Substitutions in a minibinder against an N-acetyltransferase domain-containing protein

The target is an N-acetyltransferase domain-containing protein from the Terrabacteria group.

Target sequence: MSQAPPIRVEVDGSRQHLEDAARIWAEATAVRDRESEIAPLALSREVIRAALDASPRSLLLVALDESECALGFVAAVPRPASGGDAKPVELTHVGVDPAVWGGGVGSTLLRSTADALRAEGFSRAFLEVYEDNERAVGLYERLGWRPTGAVHPHPRSGRALRDFTLEL

Starting binder: GASEEEKRKALERVKKLKERAKRGEDIFELAEEGYDILEKYFKDDPNLSRLLHKLFRFFFGPN

All structures and binding effects described here are computed, not measured.

Mutant 1. L55P/F59Y alters binder helix 3, where L55 packs against target L43 and the F59 backbone hydrogen-bonds to target R156. Predicted binding is sharply reduced, and the starting design remains the incumbent. No reliable binding pose emerges. Proline lacks a backbone NH and probably disrupts the helix, though the tyrosine may contribute.

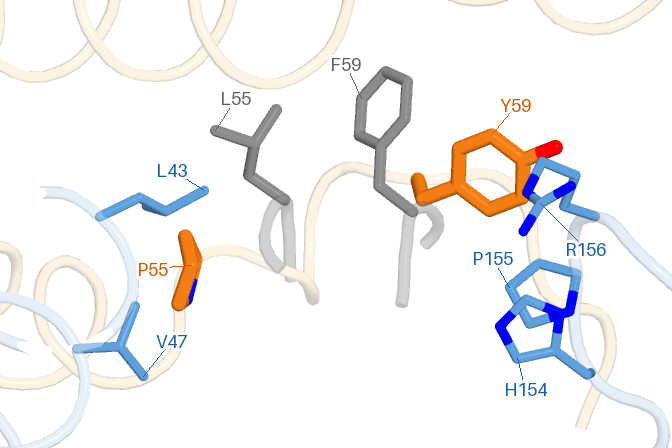
L55P/F59Y overlaid on the starting pose near target L43 and R156, with old side chains gray, new ones orange and target residues blue. Only one of the repeated predictions is pictured each time, with dashes for its possible hydrogen bonds; the text counts only contacts that most of the models share.

Mutant 2. K22Q/F59D changes K22 in helix 1, which grazes target P155 and R156, and again replaces F59. The pair is predicted to destabilize the complex severely and is dropped. The model cannot place the binder with confidence. Putting a charge in place of a large nonpolar side chain may undermine local packing, but the two effects are not separated.

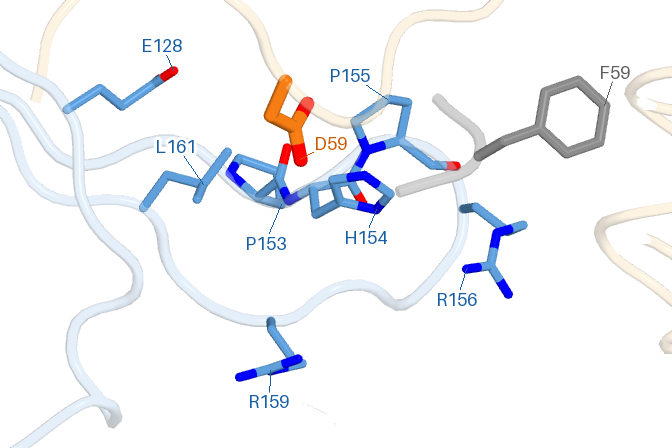
F59D overlaid on the starting pose near target H154, P155 and R156.

Mutant 3. In E32F/S49I, the original E32 in helix 2 lightly touches target P40, and S49 in helix 3 rests on target A50. These substitutions are expected to hurt binding, so the incumbent stays. F32 packs against target P40 and L43, and I49 reaches target A54, while binder F56 loses target A39. The added nonpolar contacts do not explain the decline.

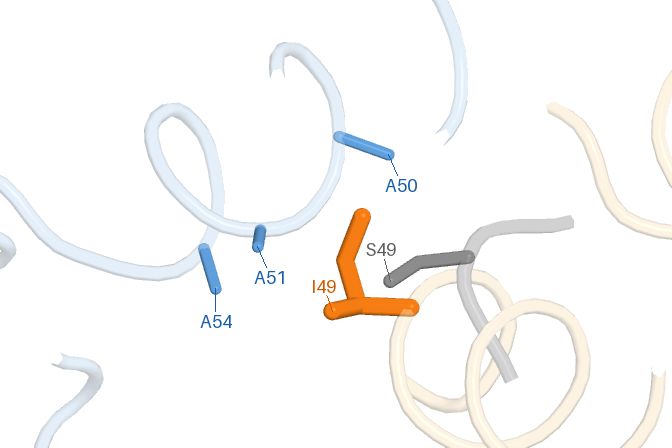
S49I beside target A50, A51 and A54.

Mutant 4. K22R/L52S/F58M combines the helix 1 lysine with two helix 3 residues. L52 skims target L43, E46 and V47; F58 packs against target P155 and R156 and makes backbone hydrogen bonds to target H154 and R156. Predicted binding is greatly reduced, and none of the three is kept. R22 has no lasting contact, S52 still skims the same residues, and M58 only brushes target R156. Losing the aromatic ring's hold on this loop is a plausible cause.

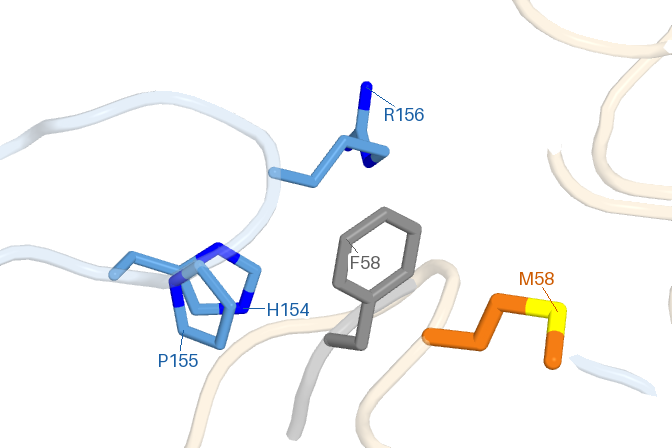
F58M beside target H154, P155 and R156.

Mutant 5. F28Y adds a hydroxyl to a helix 2 ring that lies against target loop residues E35, E37, I38 and A39. Predicted binding is essentially unchanged, and the starting design stands. Y28 keeps these contacts except for E35. The hydroxyl gains no hydrogen bond here, which may be why it brings no benefit.

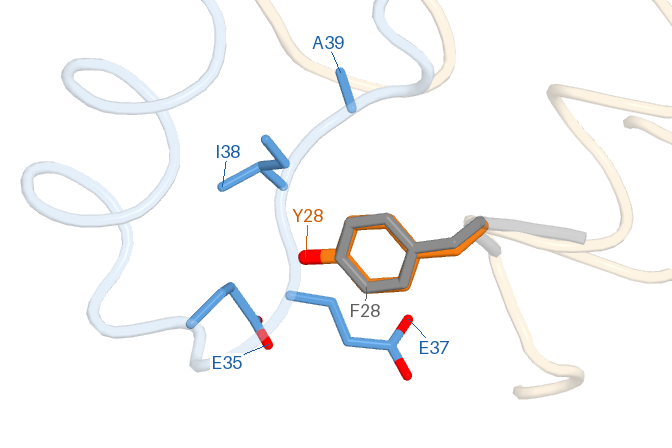
F28Y against target E35, E37, I38 and A39.

Mutant 6. I27T replaces a helix 2 isoleucine that packs against target R156. It is predicted to boost binding and becomes the incumbent. T27 hardly reaches the arginine, but other contacts shift: binder Y35 hydrogen-bonds to target E46, binder F28 trades target E35 for P40, and binder D26 no longer sits close to the like-charged target E37. The gain probably comes from this reseating of helix 2.

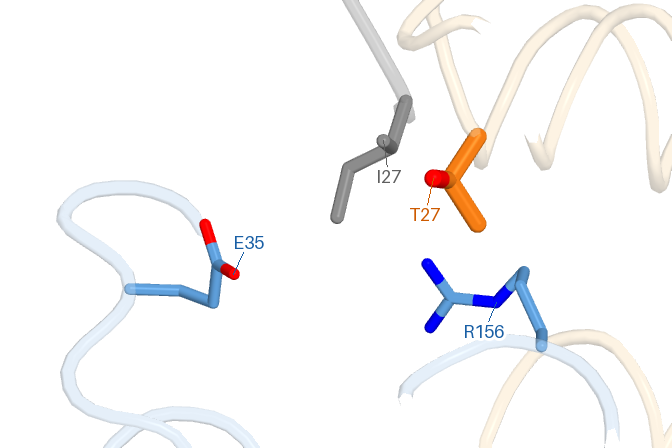
I27T near target E35 and R156.

Mutant 7. S49G removes the helix 3 side chain that now touches target A50 and D53. This is predicted to diminish binding and is discarded. G49 has only a faint contact with target A50, binder Y35 loses its hydrogen bond to target E46, and binder D26 again approaches target E37. Glycine likely costs both surface contact and helix stability.

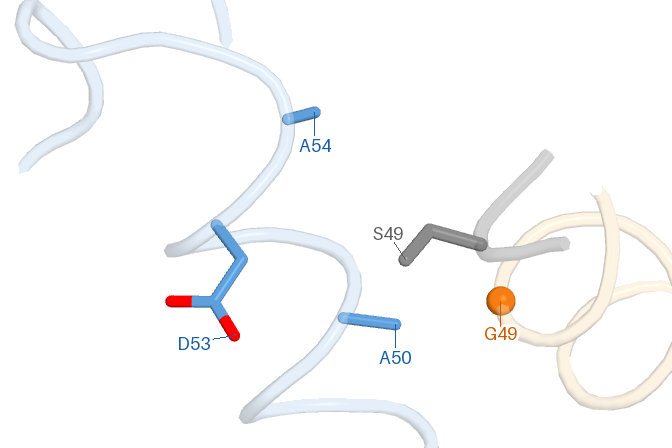
S49G opposite target A50, D53 and A54.

Mutant 8. F28Y/E32M/S49E changes F28, which lies along target E37 through P40, E32, now against target L43, and S49, against target A50 and D53. Predicted binding is improved, and all three enter the incumbent. Y28 now hydrogen-bonds to the backbone of target E37 and A39. M32 offers target L43 a nonpolar partner. E49 forms a salt bridge with target R49 and packs against target A50, D53 and A54, despite sharing the charge of D53. Each could help, but none can take sole credit, and F28Y alone was neutral in the starting design.

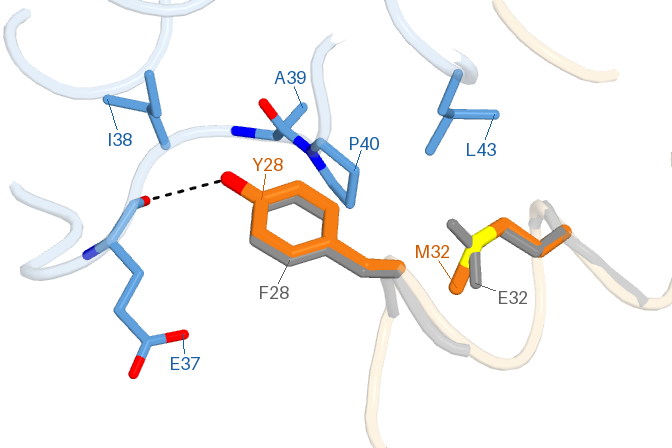
F28Y and E32M beside target E37, I38, A39, P40 and L43.

Mutant 9. M32R/R50P/F56S replaces M32, the partner of target L43, and two helix 3 residues: R50, which has no persistent target contact, and F56, which covers target L43, E46 and V47. The combination is expected to hurt badly and is set aside. No dependable pose is found. A proline within the helix and the loss of two nonpolar partners for target L43 are all possible causes.

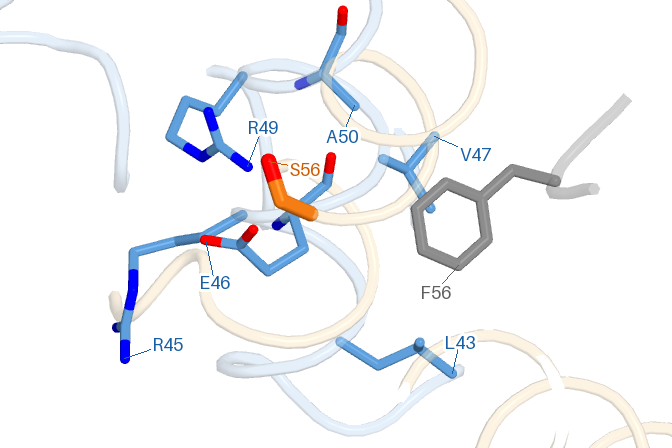
F56S overlaid on the incumbent's pose near target L43, E46 and V47.

Mutant 10. F56L/F59I exchanges two helix 3 aromatics for aliphatic residues, one over target L43, E46 and V47, the other bonded through its backbone to target R156. Predicted binding is heavily reduced, leaving the incumbent in place. I59 keeps the backbone bond, but L56 packs only against target V47. Leucine may be too small to span this patch, and the β-branched isoleucine may also suit the helix poorly.

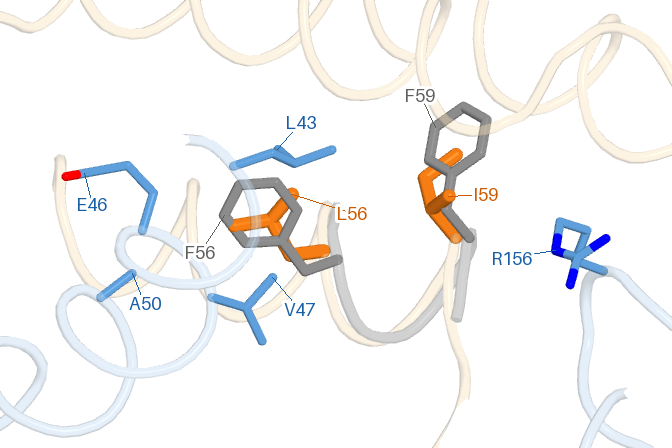
F56L and F59I with target L43, E46, V47 and R156.

Mutant 11. E39H/F58Y/P62F touches three regions. Binder E39 in helix 2 sits near the like-charged target E46, and F58 holds target H154 through R156. In the binder's tail, P62 packs against target E128, V129, Y130 and L161 and bonds through its backbone to target R32. The mutant is predicted to destabilize the complex and is not retained. H39 makes no stable contact, Y58 lacks the backbone bond to target H154, and F62 exchanges target V129 and Y130 for H154. These disturbances seem to outweigh any relief of charge repulsion.

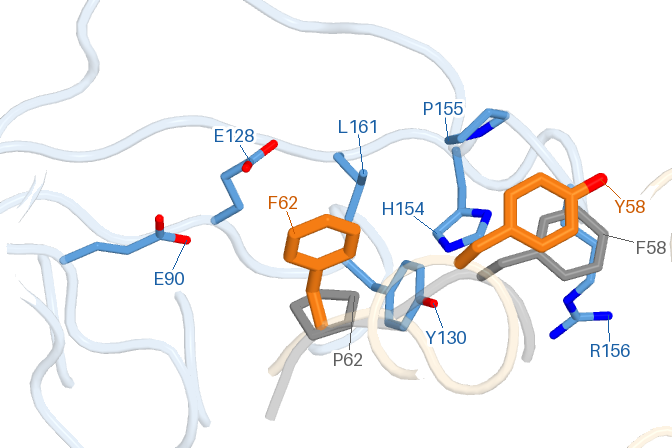
F58Y and P62F among target E128, Y130, H154, P155, R156 and L161.

Mutant 12. T27D puts an acid at the helix 2 position that just brushes target R156. Predicted binding is reduced, so T27 stays. D27 does form a salt bridge with the arginine, but binder F58 loses its backbone hydrogen bond to that same residue. The new charge may draw target R156 away from a more useful arrangement.

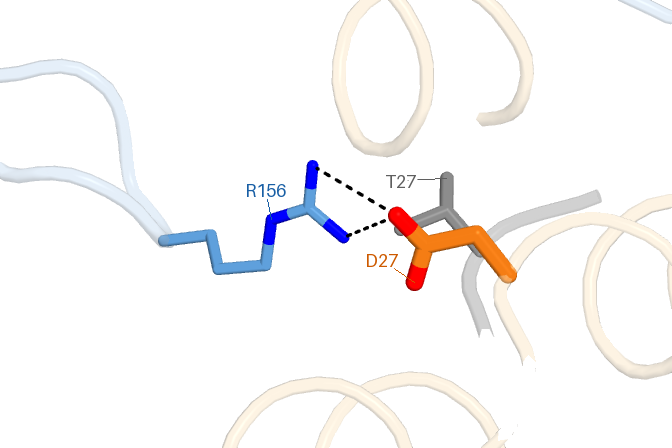
T27D next to target R156.

Mutant 13. A31Y enlarges a helix 2 residue that makes slight contact with target L43. The substitution is predicted to diminish binding drastically and is not adopted. The binder has no well-defined pose, probably because a tyrosine cannot fit in the space that alanine occupies.

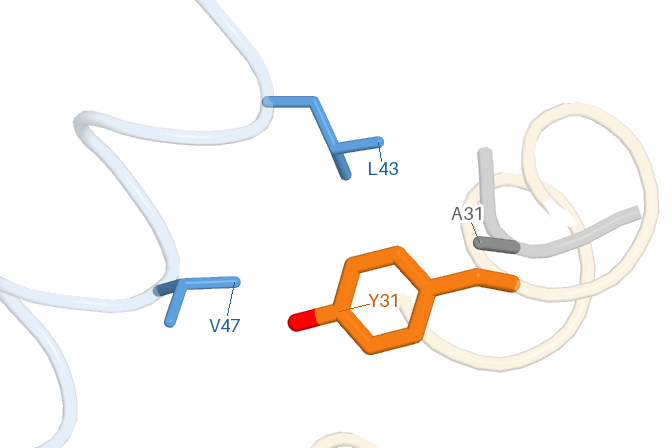
A31Y near target L43 and V47.

Mutant 14. E49G/H53I alters helix 3 at E49, the salt-bridge partner of target R49, and H53, which packs against target A51 and T92. A large loss of binding is predicted, and the incumbent holds. G49 gives up the salt bridge and nearly all its packing, while I53 retains only target A51. Since glycine alone was unfavorable in mutant 7, it is the likelier cause.

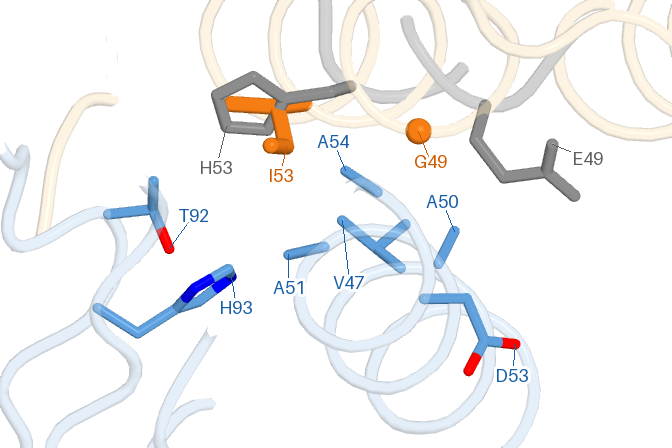
E49G and H53I facing target A50, A51, D53, A54 and T92.

Mutant 15. E49W/G61L replaces the same glutamate and a tail glycine that lightly touches target R32, Y130 and H154. This pair is expected to hurt considerably and is left behind. W49 packs against target R49, A50 and D53 but cannot form the salt bridge. L61 packs against target Y130, H154 and L161 and gains a backbone bond to target R32, while binder F60 and P62 lose theirs. Either the missing charge or a rearranged tail could be responsible.

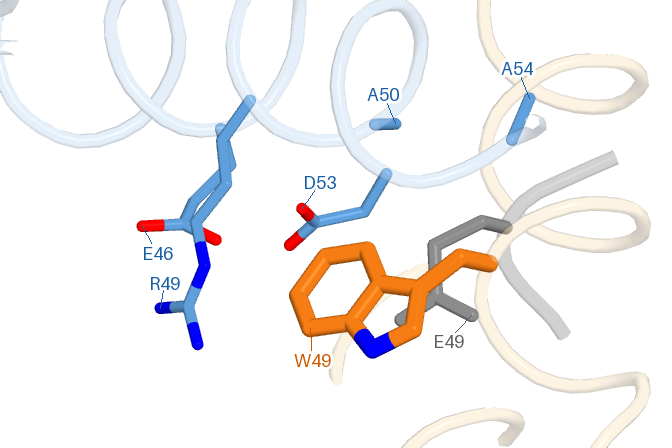
E49W over target R49, A50 and D53.

Mutant 16. F58L/N63R changes the helix 3 ring on target P155 and R156 and the binder's last residue, which lies against target strand residues H93 and V94. Predicted binding is steeply reduced, and neither is carried forward. The model finds no convincing pose. The result fits a need for phenylalanine at 58, though the long, charged R63 may also be hard to accommodate.

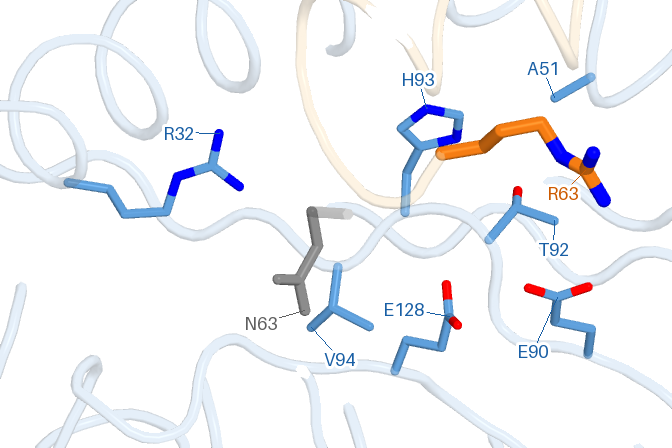
N63R overlaid on the incumbent's pose near target T92, H93 and V94.

Mutant 17. H53V/F59Q/F60Q replaces three helix 3 residues. H53 touches target A51 and T92, F59 bonds through its backbone to target R156, and F60 packs against target W25, L43 and V47 with a backbone bond to target R32. The set is predicted to destabilize the complex markedly and is dropped. V53 rests on target A50 and A51, both backbone bonds survive, and Q60 hydrogen-bonds to target W25 and S44. These new bonds probably cannot make up for the lost aromatic packing.

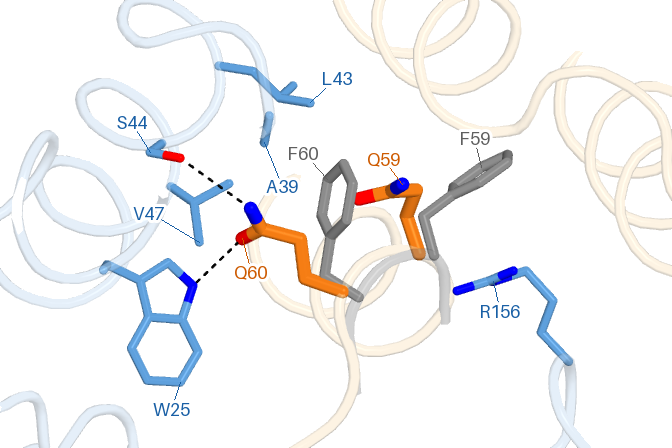
F59Q and F60Q with target W25, L43, S44, V47 and R156.

Mutant 18. H53I/F59L revisits the helix 3 histidine beside target A51 and T92 and the phenylalanine whose backbone meets target R156. The pair is predicted to stabilize the complex and becomes the incumbent. I53 packs against target A50 and A51, and L59 preserves the backbone bond. Binder Y28 and A31 now pack against target L43, and binder R50 hydrogen-bonds to the backbone of target P78. Isoleucine plausibly suits the two alanines, and leucine is nonpolar and helix-friendly, but their contributions are not isolated.

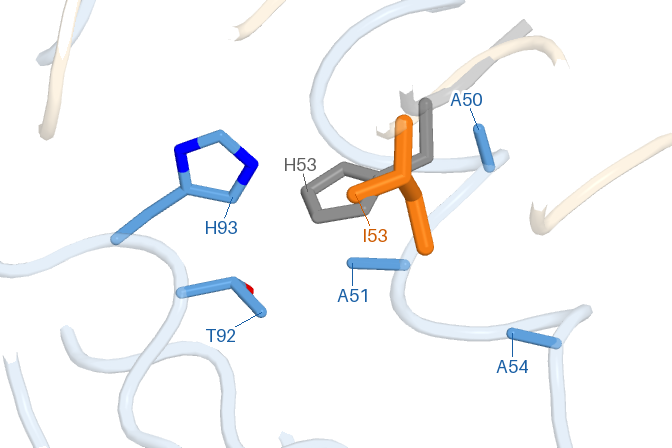
H53I near target A50, A51 and T92.

The best design overall is mutant 18, which carries I27T/F28Y/E32M/S49E/H53I/F59L. Its modelled interface is confident, and its predicted binding is greatly improved over the start.

Final binder: GASEEEKRKALERVKKLKERAKRGEDTYELAMEGYDILEKYFKDDPNLERLLIKLFRFLFGPN

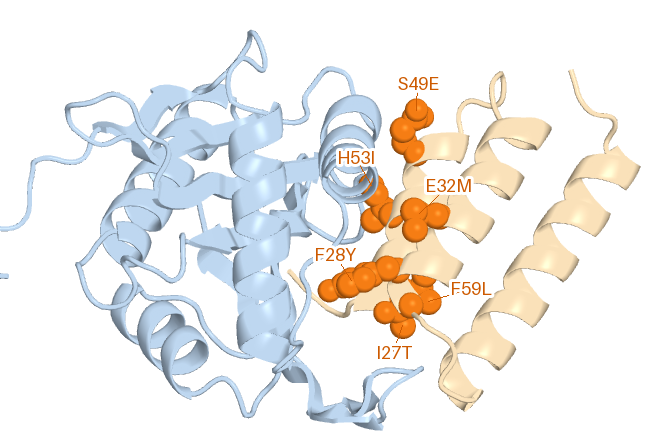
The final complex, with the target pale blue, the binder pale orange and side chains that differ from the start as orange spheres.

The predictions favor nonpolar cover for target W25, L43 and V47, supplied by binder F56 and F60 with M32 and a small A31. Binder Y28 suits the target's E37 to P40 loop, offering a ring for packing and a hydroxyl for the backbone. Further along the target helix, they favor an aliphatic residue at binder 53 against target A50 and A51, and glutamate at binder 49 to pair with target R49.

The target's H154 to R156 loop takes backbone hydrogen bonds from binder residues 57 to 59, with phenylalanine preferred at 58 and leucine accepted at 59. Binder R57, never varied, forms salt bridges with target E90 and E128, while the tail's G61 and P62 fit near target R32 and Y130. At binder 27, small, neutral threonine is favored over isoleucine or aspartate.

The single substitutions argue against glycine at binder 49, bulk at 31 and an acid at 27. Less directly, the combinations argue against proline in helix 3, smaller or polar replacements for F56, F58 and F60, and larger tail residues. A new contact does not appear worthwhile when it displaces the existing backbone bonds or aromatic packing.